Engineer: The site on this DUF4314 domain-containing protein from Oscillospiraceae mixes acidic side chains with exposed hydrophobic ones. How does a minibinder cover the greasy parts without stranding the charges?

The target is: MNRMPSKEQVEYIRERYPAGTRVILHAMGDPQAPPPGTGGTVVYVDDAGQIGVRWDSGSSLALIPGVDSFSRESAQEKNKLRRPQGAER

The 94-residue starting binder is: DVIHMTRKEAEEVAKLLEKKYGLKLLNLNIRETGSSFFTPGGVLYTLEFDKGVATIRVYDNEIRFYLRLESQANTDKFEWIVVYSVEELKKLVQ

Folding the sequences together gives this model.
Amino acid sequence: MNRMPSKEQVEYIRERYPAGTRVILHAMGDPQAPPPGTGGTVVYVDDAGQIGVRWDSGSSLALIPGVDSFSRESAQEKNKLRRPQGAER
Amino acid sequence: DVIHMTRKEAEEVAKLLEKKYGLKLLNLNIRETGSSFFTPGGVLYTLEFDKGVATIRVYDNEIRFYLRLESQANTDKFEWIVVYSVEELKKLVQ
């Protein structure tokens, strides 16, 4: 597709990645990419749907949905509710 | 005709931003991307400064410019500026 994304597509991204969202990089095809597994904090989503990130490594390279591989960080407390147990301790 | 921006032109924009906002360029990254379901293909310049970040997205028919300064609180608006040539971009940031 050679067209700018629709406003609906951009808003979908903004709803999932509001400023402050924590993300984890899995892959970015760039020599200056942070190492895989690096965490970062979303700063903005632009009107082309690209996600500005302040990486914990100090990088500010943007995430490009559909090109880069990334995910939102799991709940900050790998919550015990998610695992049935830590309980037996 | 498509808009082209060279690395030297991006460096010139960086110097203008350094002067205008008292910034120091730490890194200049260039990513060329193909089209995807969320983006038209183009060239993305990321200018990483000591106290800010600028992005310049060069597409066939437009350039989108964004600047975020570290001094801007989360109440600042982060609006993209669209220009249609490198010359317009330079005038914008002078």

Analyst: We can compare variants with the template, meaning the best design so far. All structures and binding outcomes here are computed, and none is measured.

Engineer: Binder R57, on strand 3, forms a salt bridge with target D46, and both hydrogen-bonds to and rests against target Q50. Does R57Y hurt or help binding?

Analyst: It hurts badly in the prediction. The variant has no reliable pose, so its contacts are unknown. Tyrosine probably cannot replace a long, positive hydrogen-bond donor beside an aspartate. R57 stays.

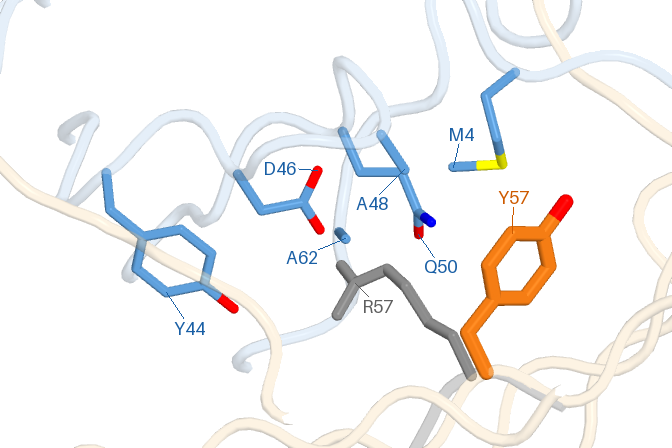
R57Y near target D46 and Q50, with the old side chain gray, the new one orange and target residues blue. Each close-up shows one of several predicted models, with close polar atoms joined by dashes; some don't hold up in repeat predictions, and the text doesn't count them.

Engineer: Binder T33, in a loop, only grazes target I64. What is the expected effect of T33I?

Analyst: It is expected to enhance binding greatly, and becomes the template. I33 settles against target I64, although the backbone of binder F37 loses its hydrogen bond to target Q9. A larger, nonpolar side chain likely suits this hydrophobic spot.

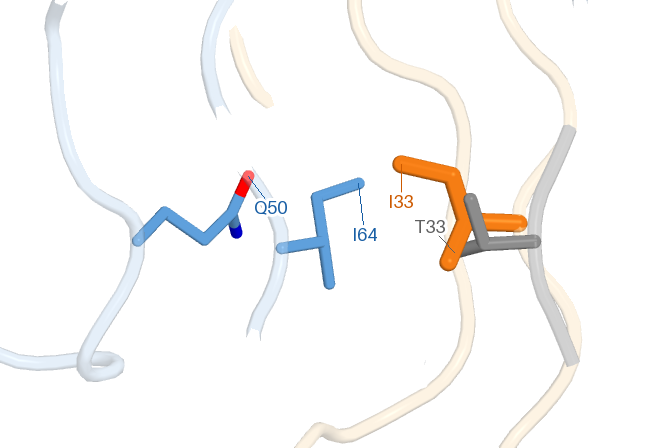
T33I with target Q50 and I64.

Engineer: Binder loop residue W80 now lies against target D47. Can W80G out-bind the template?

Analyst: Yes, it is predicted to, and G80 carries forward. Its backbone hydrogen-bonds to target D47. Binder Y66 also leaves target Y44 for D46 and D47, hydrogen-bonding to the latter. Removing the bulky ring may let polar groups reach that aspartate.

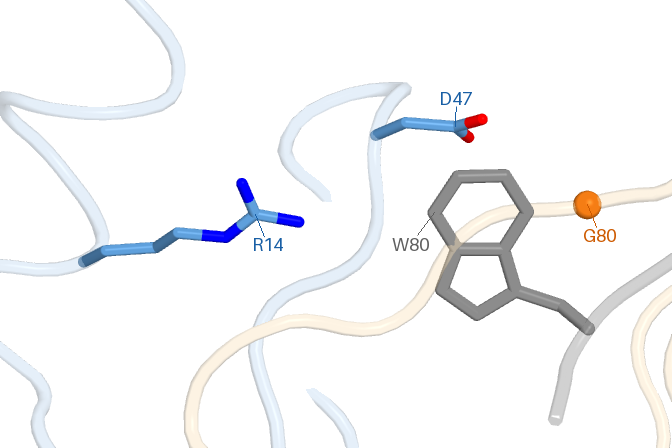
W80G with target R14 and D47.

Engineer: Given that backbone bond from binder G80 to target D47, does G80K help or hurt?

Analyst: It hurts predicted binding, so glycine stays. K80 contacts target D47 and forms a salt bridge, but the backbone bond goes. Binder Y66 loses its packing against that aspartate, and binder F78 comes off target Y44 and D46. The charge pair apparently cannot repay the disturbed fit.

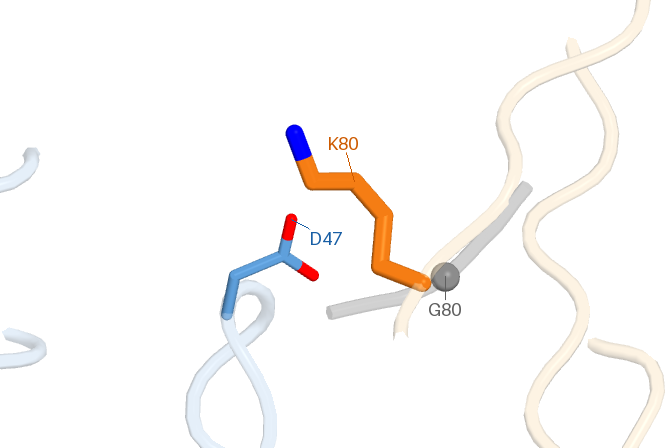
G80K with target D47.

Engineer: Next door, binder E79 leans on target D47. What should we expect from E79D?

Analyst: Diminished binding is expected, so E79 remains. D79 has no stable target contact. Binder R57 loses its hydrogen bond to target Q50, and binder Y66 and R68 lose packing against target D47 and V43, respectively. Aspartate may shift the loop and its neighbors.

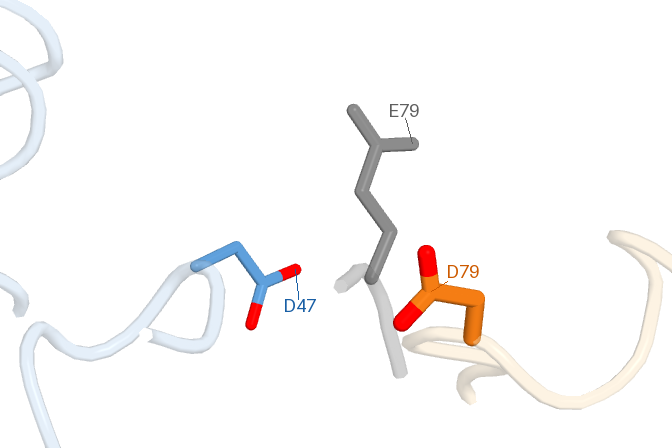
E79D with target D47.

Engineer: On strand 1, binder N29 hydrogen-bonds to target D30 and Q32 and sits against Q32 and L61. Can N29I beat the template?

Analyst: No, its predicted binding falls short. I29 keeps the packing but makes neither hydrogen bond, which suggests that the amide matters here as well as the shape.

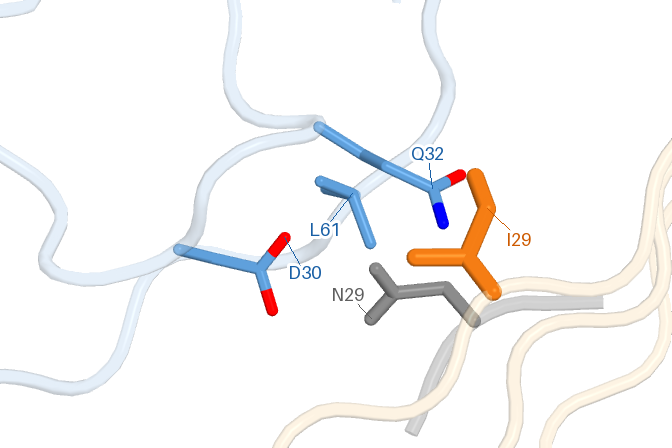
N29I with target D30, Q32 and L61.

Engineer: Binder loop residue F37 just brushes target Q9. Does F37Y hurt or help?

Analyst: Neither, by prediction, and the template stands. Y37 finds no lasting contact, while binder F38 and T39 slip off target P65 and I64, respectively. The added hydroxyl seems too peripheral to matter.

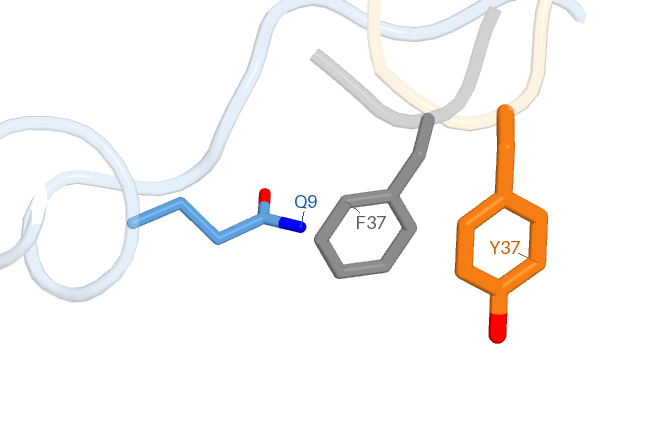
F37Y with target Q9.

Engineer: Binder R31, on strand 1, lies along target M28 and D30 and forms a salt bridge with target D68. What is the expected effect of R31E?

Analyst: It is expected to diminish binding sharply, so R31 stays. No dependable pose emerges. The likely cause is charge reversal, which would remove the salt bridge and put a carboxylate near two target aspartates.

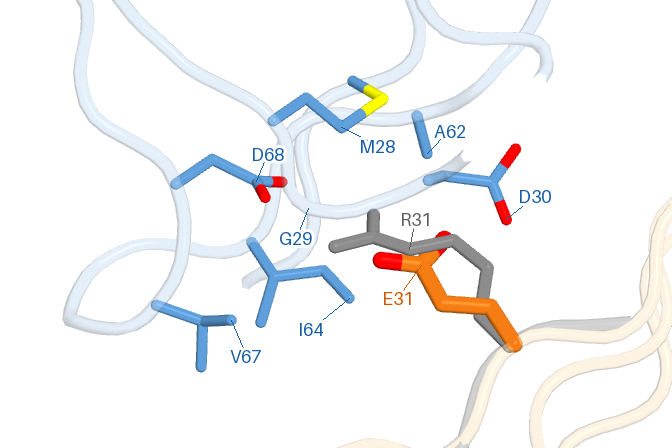
R31E laid onto the earlier design's pose, with target M28, D30 and D68.

Engineer: Binder loop residue F78 covers target Y44 and D46, and shares a backbone-to-backbone hydrogen bond with target D47. Can F78K out-bind the template?

Analyst: No, it ties in the prediction and is not kept. K78 preserves those contacts and adds a backbone bond to target V45. Lysine's hydrocarbon stem may stand in for the ring.

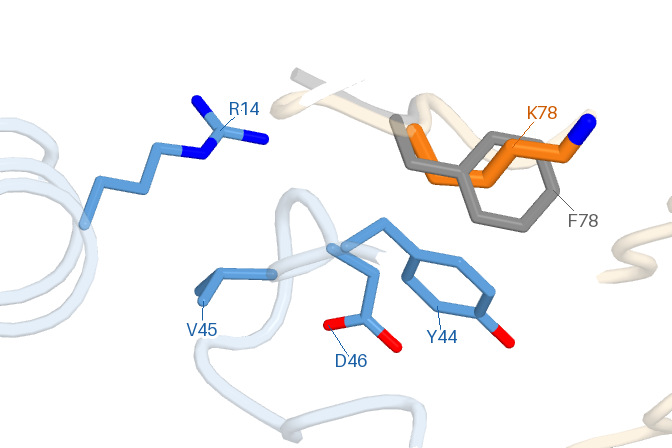
F78K with target Y44, V45 and D46.

Engineer: Starting again from binder F78 and those same contacts, does F78P help or hurt?

Analyst: It helps predicted binding and joins the template. P78 retains the packing and the bond to target D47. Binder E48 gains contact with target S60, and binder D76 with target A19, while binder Y66 and R68 lose some packing. Since all three residues make similar contacts here, proline's advantage may be a stiffer loop.

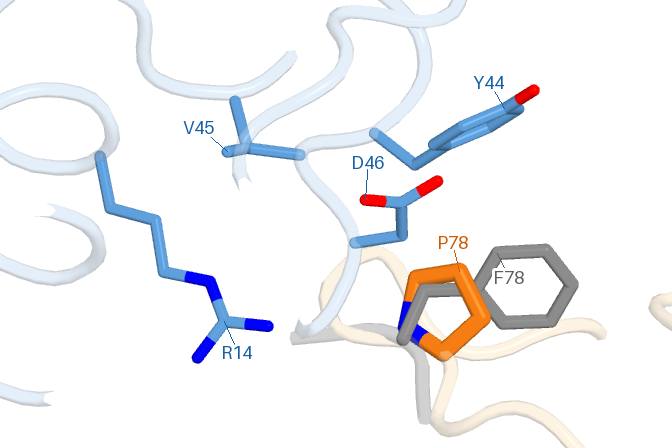
F78P with target Y44, V45 and D46.

Engineer: Binder N29 still hydrogen-bonds to target D30 and Q32. What is expected of N29E?

Analyst: Much weaker binding is expected, and N29 stays. E29 still rests against target Q32 and L61, and binder D76 picks up target Y44, but both hydrogen bonds disappear. Isoleucine loses them too, so the heavier penalty plausibly reflects repulsion from target D30.

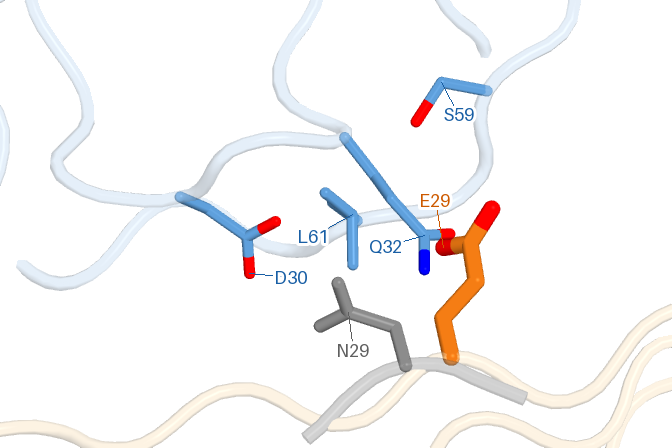
N29E with target D30, Q32 and L61.

Engineer: Binder E79 still leans on target D47. Can E79S bind better than the template?

Analyst: No, the prediction is a tie, so E79 remains. S79 hardly reaches target D47, and elsewhere binder S35 meets target N2. The glutamate contact looks dispensable, so losing it does not by itself explain the E79D result on the earlier template.

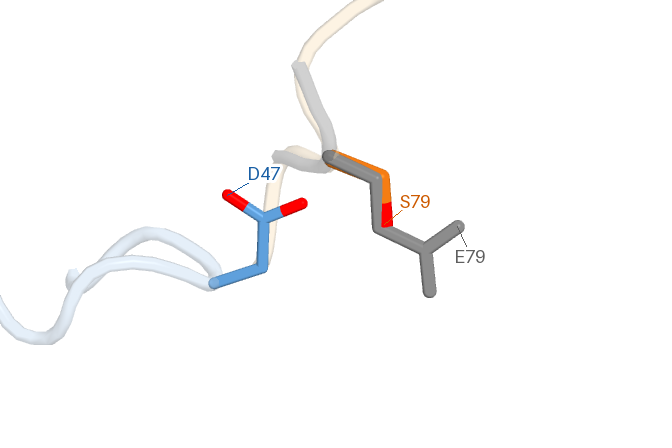
E79S with target D47.

Engineer: This step pairs two loop mutations. Binder G34 skims target V67, and binder S35 skims target M1. Does G34P/S35P hurt or help?

Analyst: It helps, as modelled, and both carry forward. P34 presses against target V67 and P35 against target N2. Binder R31 gains a hydrogen bond to the backbone of target A62, and binder F38 contacts target Q9, though binder I33, T39 and P40 each give up a contact. The prolines may preshape the loop, but neither can be credited alone.

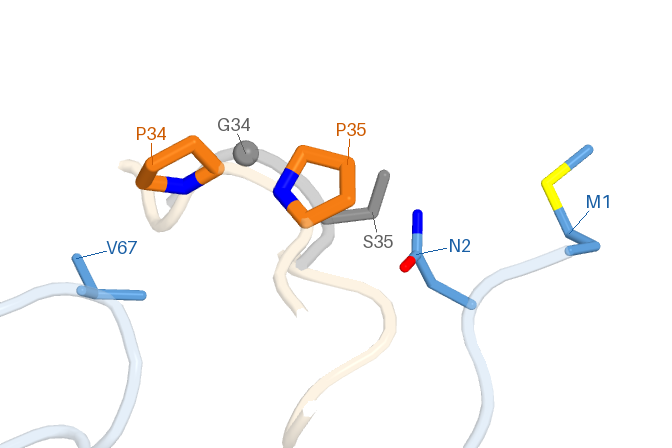
G34P/S35P with target M1, N2 and V67.

Engineer: Binder I30, on strand 1, scarcely meets target D30, while binder E79 rests on target D47. What is the expected effect of I30H/E79R?

Analyst: Essentially no effect is expected, and neither is kept. H30 and R79 only graze those same aspartates, and binder R64 comes away from target M4. A positive charge near an acid seems to offer little without a salt bridge, although the two mutations could offset each other.

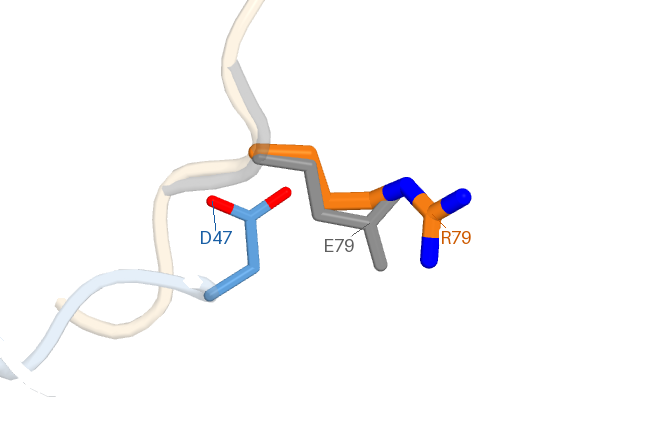
E79R with target D47.

Engineer: Binder L44, on strand 2, lightly touches target Q50 and I64. Binder Y66, on strand 4, sits against target D46 and hydrogen-bonds to D47. Can L44V/Y66R out-bind the template?

Analyst: No, it is predicted to fall far short, so both are dropped. V44 only brushes target Q50, and R66 lies against target Y44 instead of the aspartates. Binder P34, S36 and F38 lose contacts, even as binder V53 meets target S60 and binder R57 pairs with target D46. The smaller valine, the missing tyrosine or both could be responsible.

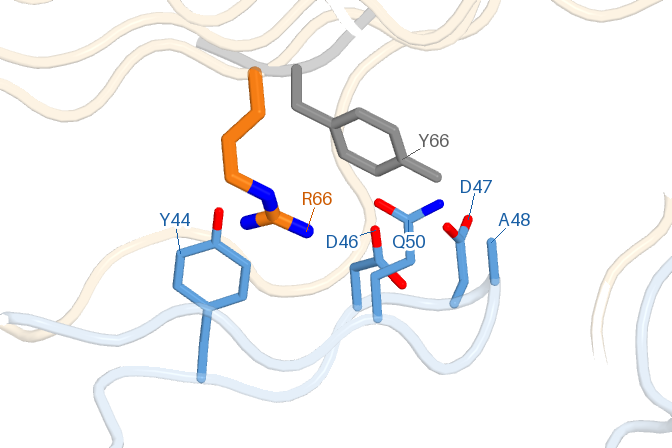
Y66R with target Y44, D46 and D47.

Engineer: Also on strand 4, binder R64 lies against target M4 and forms a salt bridge with target D47. Does R64K help or hurt?

Analyst: Neither, in the prediction, so R64 stays. K64 keeps the salt bridge, binder R57 takes up contact with target M4, and binder F38 leaves target I13. Either positive side chain seems adequate.

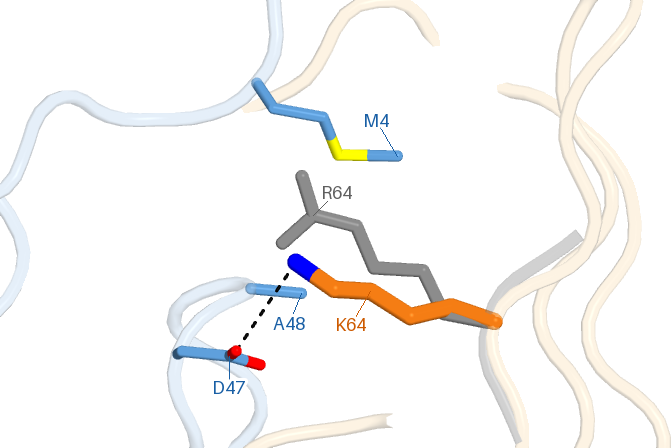
R64K with target M4, D47 and A48.

Engineer: Binder loop residue F38 nestles against target Q9, I13 and P65. What should we expect from F38V?

Analyst: No appreciable change is expected, and F38 remains. V38 makes only glancing contacts, while binder S36 and R64 lose target G66 and M4, respectively. The contacts do not explain why this costs so little.

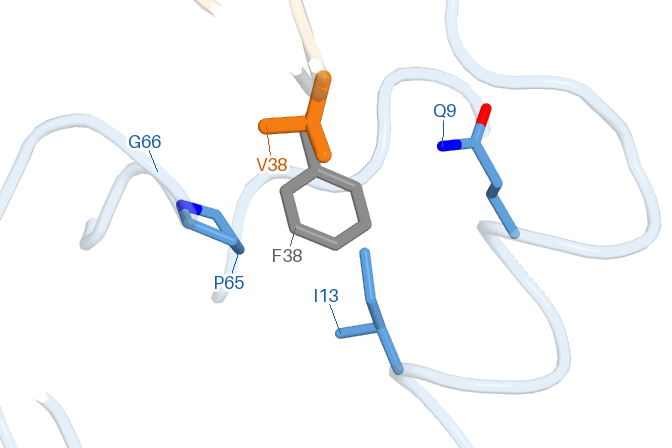
F38V with target Q9, I13, P65 and G66.

Engineer: Which design ranks best overall?

Analyst: The one carrying T33I/G34P/S35P/F78P/W80G. It is predicted to bind far better than the start, with a confidently modelled interface.

Its sequence is: DVIHMTRKEAEEVAKLLEKKYGLKLLNLNIREIPPSFFTPGGVLYTLEFDKGVATIRVYDNEIRFYLRLESQANTDKPEGIVVYSVEELKKLVQ

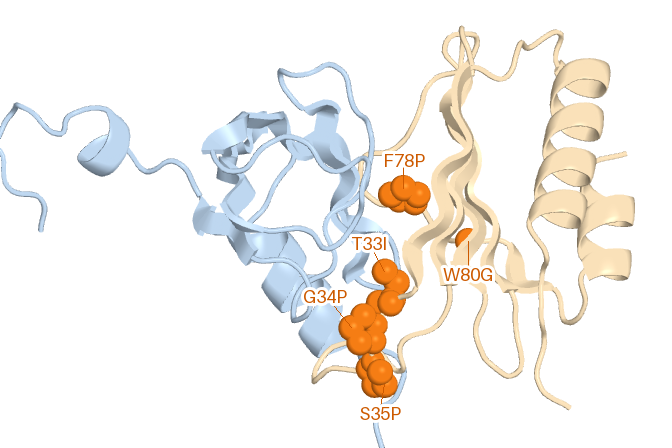
The whole final complex, with the target pale blue, the binder pale orange and side chains that differ from the start as orange spheres.

Engineer: So what does this target want from a binder?

Analyst: The predictions favor polar partners for its acids and amides: binder R31 at target D68, binder R57 near target D46 and Q50, and binder N29 at target D30 and Q32. Arginine or lysine serves at binder position 64. Binder L44 and Y66 look worth keeping, though they are only changed together.

They also favor hydrophobic binder I33 against target I64, followed by the proline pair. Along target Y44 to D47, they prefer binder proline at 78 and glycine at 80, both hydrogen-bonding through the backbone. Binder positions 37 and 38 tolerate the mutations tried. On the binder, the predictions argue against tyrosine at 57, isoleucine at 29, aspartate at 79, bulk at 80, and especially negative charge at 29 or 31, facing the target's aspartates.